# Reviewing substitutions in a nanobody against a DUF3240 protein

The starting design is a nanobody (VHH) modelled against a DUF3240 domain-containing protein from Stenotrophomonas pictorum. Structures and changes in binding alike are computed, not measured.

Target sequence: MMPRVRLCLTFPRSLEATISDVLIAAPGLPGFTLISVEGHGGDFVNASTAERVRGRMDQRVLWMLVDQEKHQQVLALLRATVVSNLVHWWLEPVLDGGQLA

Starting nanobody: QVQLQESGGGLVQAGGSLRLSCAASGSTVNFPLEGWYRQAPGKQRELVAVIGDTGPNYADSVKGRFTISRDNAKNTVYLQMDSLRPEDTAVYYCNAMVLPGGPSHYWGQGTQVTVSS

Predicted structure:
Amino acid sequence: MMPRVRLCLTFPRSLEATISDVLIAAPGLPGFTLISVEGHGGDFVNASTAERVRGRMDQRVLWMLVDQEKHQQVLALLRATVVSNLVHWWLEPVLDGGQLA
Amino acid sequence: QVQLQESGGGLVQAGGSLRLSCAASGSTVNFPLEGWYRQAPGKQRELVAVIGDTGPNYADSVKGRFTISRDNAKNTVYLQMDSLRPEDTAVYYCNAMVLPGGPSHYWGQGTQVTVSS
């Protein structure tokens, strides 16, 4: 039995449609949560003009609760579609979880 | 109405090789993502290999043994399976993903691969 993890991704707004479309279309994946966030404290080398004017980055956080080995399938799909050093990922352990009913 | 047709499955001894084919017909034939999934009895369907704009990617359990490729002239995706093991025994399914604006994906009917020890 593989432990469950939360797979987390961060990426700029410009990649939202591509990443979301792949994960929605992919067979056998659980749903995901997508959050709009502001990035602070980094450099703006890859920032849009609007981001440079506001001094903050339009970022997205996406997470998915999966069995640990399943996260590799998600990464394989994304790596086949997106070549970008702007996508960061990590795993967080999940101690317990379930449907309330 | 896209149709996917798998072929090439069968019975093989451990250490042997098989080549699966998936021919697509029936519409615009360039899919952004195509791949192979497998399902063993009592297990969930899992990704084996996928090929897209940035090239192929593989499940860890098959890296170095399986190779996915695409022949656009034939509208066919292949899975070369070498060094087969009994744990590779499963029904293998071809999948083509549509992004966006239509059905999310198409499946073939599946082809049985059985690896005897």

Numbering runs sequentially along each chain, not by an antibody scheme. The nanobody covers two helical stretches of the target and the loops that follow them. At the first, CDR3 lies along target Asp21, Val22, Ala25 and Ala26, while CDR1 Leu33 meets Val22 and framework Tyr37 and Trp107 flank Pro27. At the second, CDR2 spans target Ala76 to Val83, and framework Leu47 and Asp60 hydrogen-bond to Gln73 and Gln72, respectively.

Each step is compared with the parent sequence, the best design up to that point.

## Step 1: N57D

The N57D variant is predicted to bind more weakly than the parent sequence. Binder Asn57, in CDR2, rests against target Ala76 and Arg79. Aspartate might pair with that arginine, but the variant cannot be placed reliably, so contacts do not explain the loss. Asn57 stays.

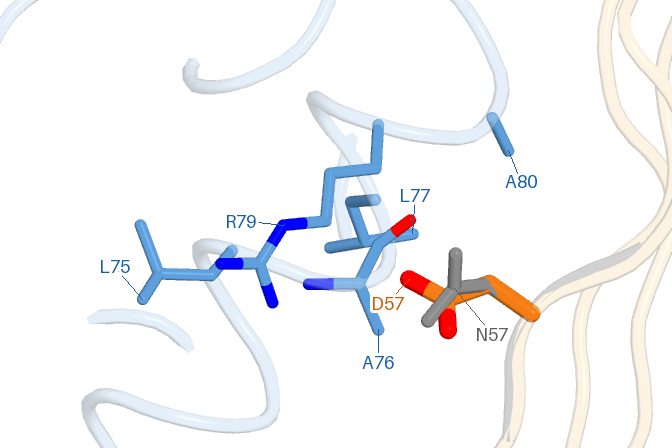
N57D laid onto the parent's pose near target Ala76, Arg79 and Ala80, with the old side chain gray, the new one orange and target residues blue. These views use one predicted model apiece and draw its polar contacts as dashes; the discussion ignores those that don't recur across predictions.

## Step 2: D53S+T54Q+S104R

With D53S+T54Q+S104R, predicted binding improves. In CDR2, Ser53 keeps the main-chain hydrogen bond to target Ala80 and adds a bond to the backbone of Thr81. Gln54 gives up threonine's side-chain bonds to the target backbone and its contact with Val83, but keeps its main-chain bond to Ala80.

In CDR3, Arg104 extends serine's contact with target Ala25 to Ile24. No single substitution can be credited, and all three enter the parent sequence.

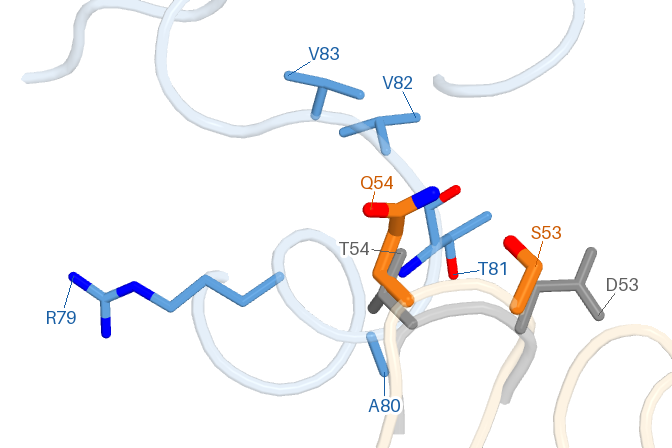
D53S+T54Q beside target Arg79 through Val83.

## Step 3: G52S

The computed affinity of G52S comes out far behind the parent's. Binder Gly52, in CDR2, only grazes target Ala80, and the serine variant finds no dependable pose. The loop may lack room for a side chain or need glycine's backbone freedom. Gly52 stays.

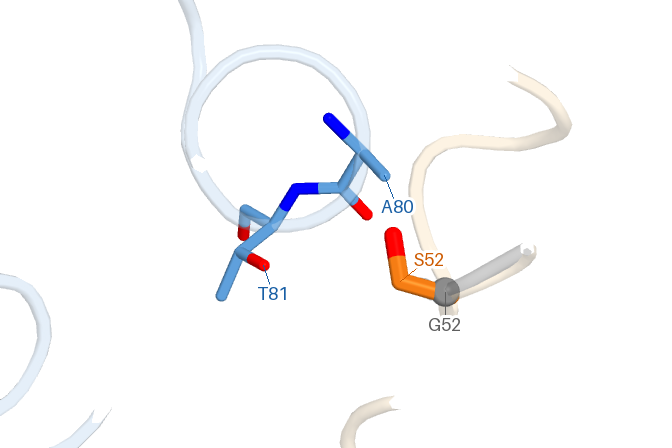
G52S laid onto the parent's pose near target Ala80 and Thr81.

## Step 4: L33M+V50W+G52I

Under L33M+V50W+G52I, predicted binding is much worse. In the parent, Leu33 touches target Val22, Leu77 and Ala80, while CDR2 Val50 sits against Ala76, Leu77 and Ala80. The variant's placement is uncertain. Crowding around Ala80 is plausible, but no one substitution can be blamed, and none is kept.

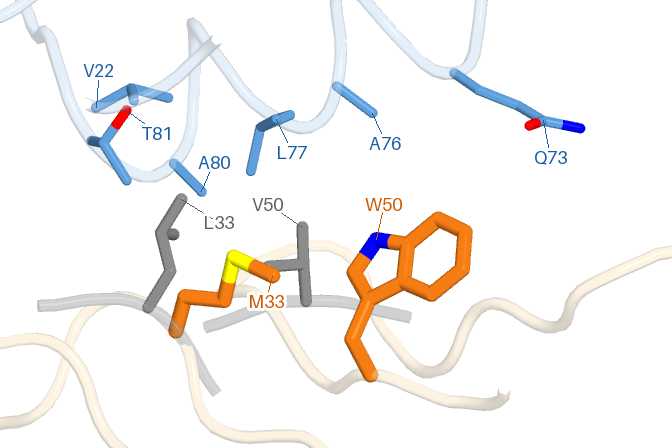
L33M+V50W near target Val22, Ala76, Leu77 and Ala80.

## Step 5: N57D

On the current parent sequence, N57D is predicted to bind about as strongly as the parent. Asp57 keeps asparagine's contacts with target Ala76 and Arg79 and forms a salt bridge with the latter. The cost of stripping water from the charges may offset the pairing, and the contrast with step 1 suggests that background matters. Asn57 stays.

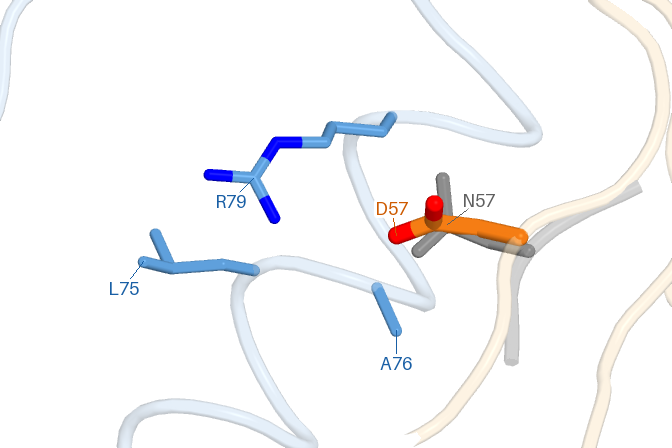
N57D beside target Leu75, Ala76 and Arg79.

## Step 6: V50W

With V50W alone, predicted binding suffers badly. Binder Val50 fits against target Ala76, Leu77 and Ala80, whereas the tryptophan variant has no trustworthy placement. An indole is probably too large to lie against this helix face, and Val50 is retained.

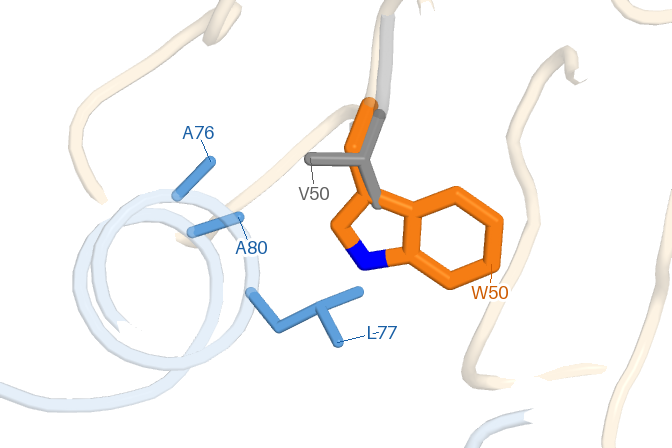
V50W laid onto the parent's pose near target Ala76, Leu77 and Ala80.

## Step 7: H105W

The modelled affinity of H105W falls far behind the parent's. Binder His105, in CDR3, hydrogen-bonds to the backbone of target Ala25 and leans on Pro27. The variant's pose is unresolved, but a larger ring may be unable to make that bond without pushing the loop away. His105 stays.

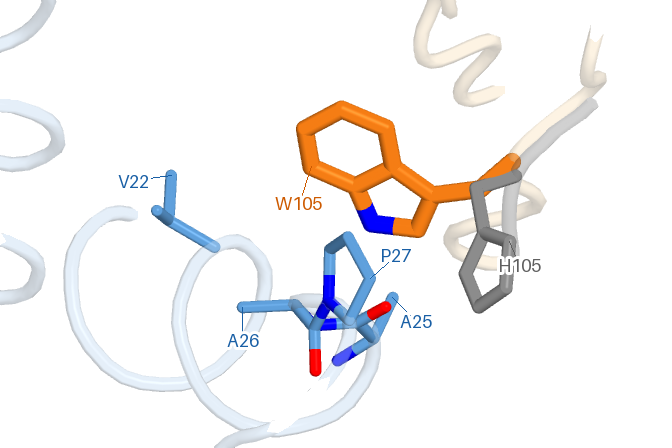
H105W near target Ala25, Ala26 and Pro27.

## Step 8: P100G

Under P100G, predicted binding is better. Both proline and glycine at this CDR3 position only brush target Asp21, so the differences lie elsewhere. Binder Met97 gains target Pro27 and Leu77, and the Leu47 backbone regains its bond to Gln73. Binder Arg104 draws back from Ile24 and Ala25, and Leu33 from Ala80.

Removing proline's ring probably lets the loop settle differently. Gly100 is carried forward.

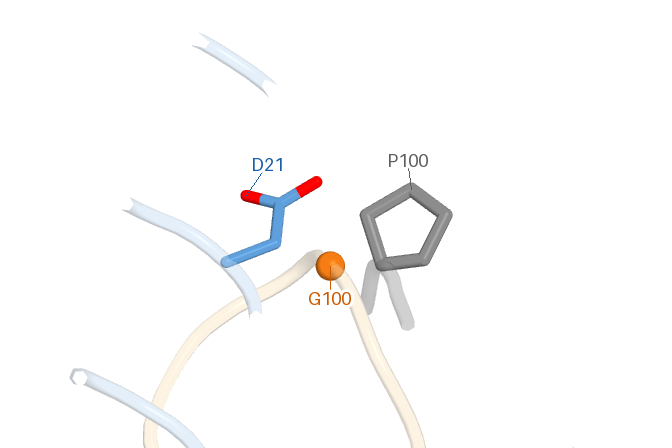
P100G beside target Asp21.

## Step 9: H105S

H105S is predicted to bind more strongly than the parent sequence. Serine keeps the hydrogen bond to the target's Ala25 backbone but gives up Pro27. The binder's Gly100 backbone now bonds to target Asp21, and Pro103 settles against Asp21 and Ala25, while Met97 loses its recent gains.

A smaller hydrogen-bond donor seems to let CDR3 approach this helix more closely. Ser105 joins the parent sequence.

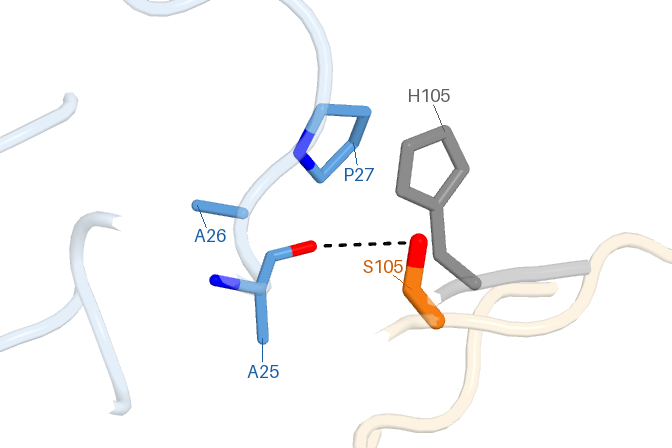
H105S beside target Ala25, Ala26 and Pro27.

## Step 10: R104W

With R104W, predicted binding suffers greatly. Binder Arg104 makes only glancing contact with target Ala25, and tryptophan makes no consistent contact at all. Binder Val50 also loses Ala76. These small shifts do not account for so large a drop. Arg104 stays.

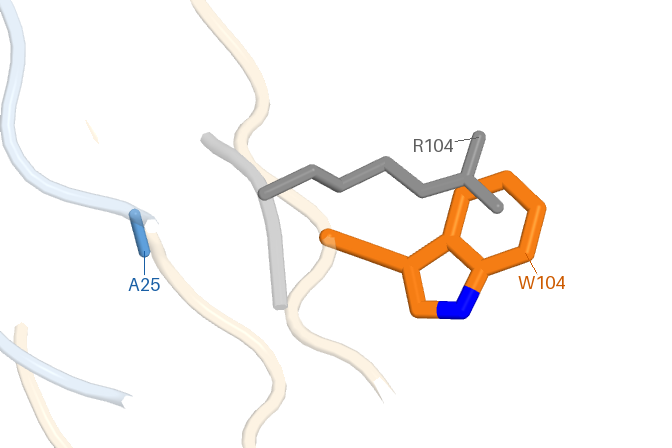
R104W near target Ala25.

## Step 11: G52Y

The computed affinity of G52Y comes out far behind. Tyrosine puts a large ring where the binder's glycine just skims target Ala80, and no reliable pose emerges. Since even serine is poorly tolerated, the likely requirement is glycine itself, which is kept.

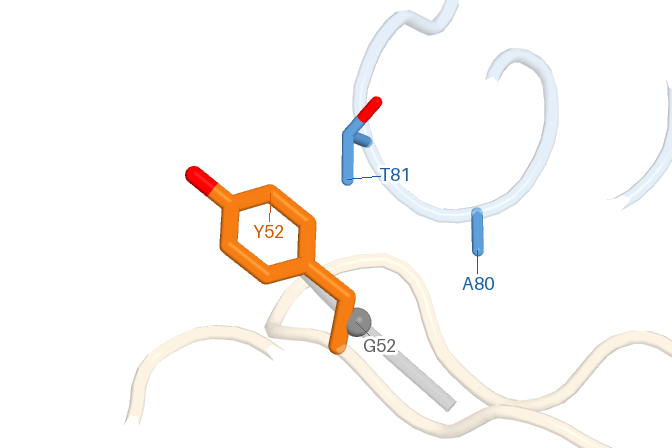
G52Y near target Ala80 and Thr81.

## Step 12: R104A

Under R104A, predicted binding is much worse. Alanine loses arginine's light touch on target Ala25. Further away, binder Leu33 trades target Val22 for Thr81, Val50 loses Ala76, and Ser53 loses its bond to Thr81.

With both a large and a small replacement faring poorly, arginine may act indirectly, through charge or loop shape. It is retained.

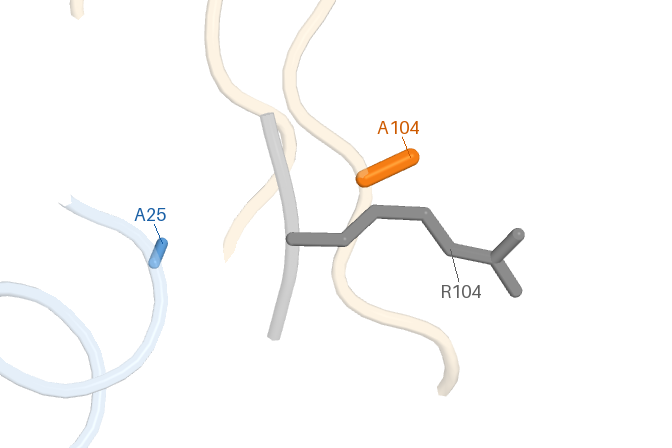
R104A near target Ala25.

## Step 13: L33H+I51L+S105G

L33H+I51L+S105G is predicted to bind far more weakly than the parent sequence. It puts a polar ring where binder Leu33 meets target Val22 and Ala80, reshapes Ile51 at the edge of Ala80, and removes the Ser105 hydroxyl that bonds to Ala25. With no dependable pose, their effects cannot be separated. None is kept.

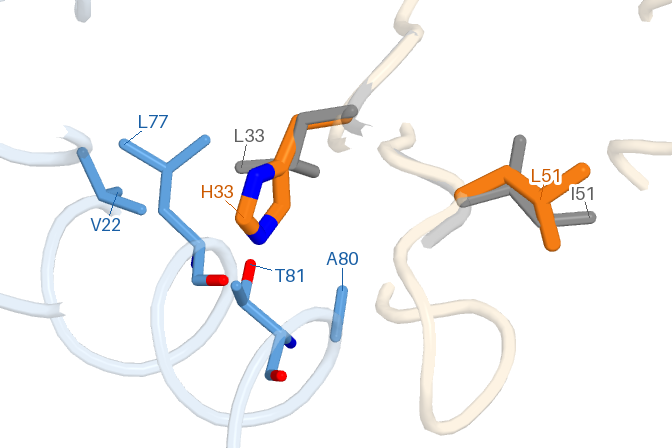
L33H+I51L laid onto the parent's pose near target Val22, Leu77, Ala80 and Thr81.

## Step 14: G100A

With G100A, predicted binding suffers. The binder's Gly100 backbone bonds to target Asp21, whereas alanine holds no lasting contact. Glycine outperforms both proline and alanine, which suggests that the loop favors a conformation that side chains hinder. Gly100 stays.

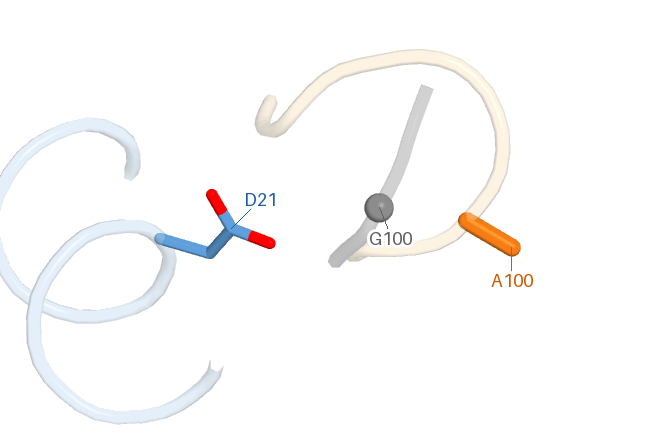
G100A near target Asp21.

## Step 15: V50F

The modelled affinity of V50F comes out behind the parent's. Phenylalanine keeps target Leu77 but loses valine's contacts with Ala76 and Ala80. Binder Asn57 picks up Ala80 and Met97 picks up Leu77, without making up the difference. As with tryptophan, the ring seems too bulky, and Val50 stays.

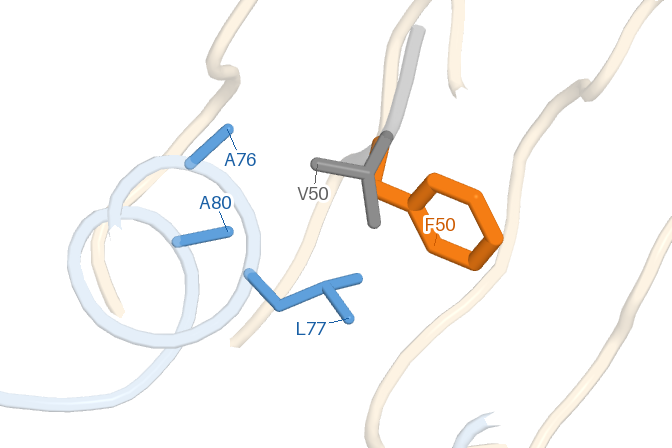
V50F beside target Ala76, Leu77 and Ala80.

## Step 16: L99N

Under L99N, predicted binding is much worse. Binder Leu99, in CDR3, lies against target Asp21 and Val22, but asparagine only skims Asp21. The neighboring Gly100 loses its hydrogen bond, and CDR2 loses contacts with target Ala76 and Val83. Leucine's nonpolar bulk probably anchors the loop, and it is retained.

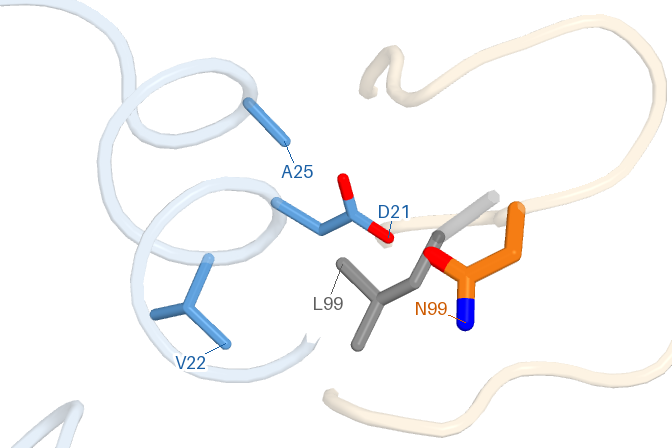
L99N near target Asp21, Val22 and Ala25.

## Step 17: N57V

N57V is predicted to bind about as strongly as the parent sequence. Valine keeps target Ala76 and Arg79 and adds Ala80. Elsewhere the changes appear to cancel: binder Leu33 and Met97 gain Thr81 and Leu77, while Leu47 and Gln54 lose Leu77 and Val83, respectively. Asn57 stays.

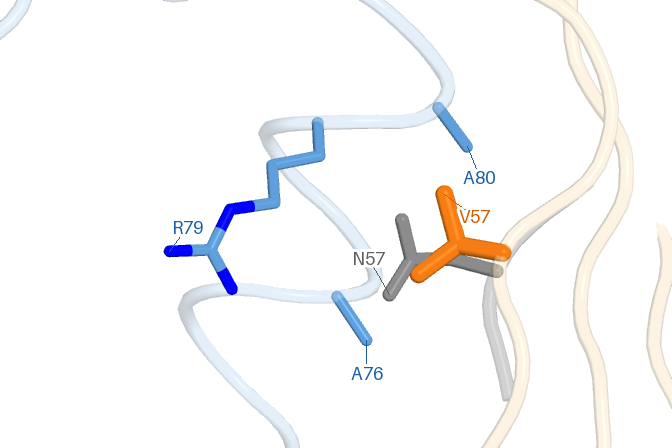
N57V beside target Ala76, Arg79 and Ala80.

## The resulting design

The best design is the parent sequence from step 9, carrying D53S+T54Q+P100G+S104R+H105S. It is predicted to bind far better than the starting design, though its modelled interface is only moderately certain.

Final nanobody: QVQLQESGGGLVQAGGSLRLSCAASGSTVNFPLEGWYRQAPGKQRELVAVIGSQGPNYADSVKGRFTISRDNAKNTVYLQMDSLRPEDTAVYYCNAMVLGGGPRSYWGQGTQVTVSS

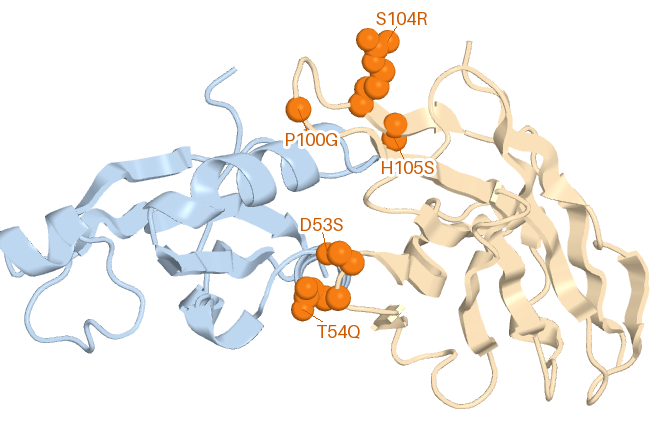
The final complex, with the target pale blue, the binder pale orange and side chains that differ from the start as orange spheres.

## What this target wants

Along target Asp21 to Ala25, the predictions favor a close-fitting CDR3: nonpolar leucine at binder position 99, glycine at 100, and a small hydrogen-bond donor such as serine at 105. Arginine is favored at 104 despite little direct contact. Binder Met97 and Pro103 add packing here, while Tyr37, Asn95 and Trp107 surround target Pro27.

Around target Leu77 and Ala80, they favor compact valine at binder position 50 and glycine at 52, with Leu33 spanning the two stretches. Binder Ser53 and Gln54 bond to the target backbone, though their individual worth is untested. Position 57 is more permissive, and neither a salt bridge to target Arg79 nor extra nonpolar contact brings a predicted gain.

The predictions argue against aromatic rings at binder position 50, side chains at 52 or 100, tryptophan at 105, tryptophan or alanine at 104, and a short polar residue at 99.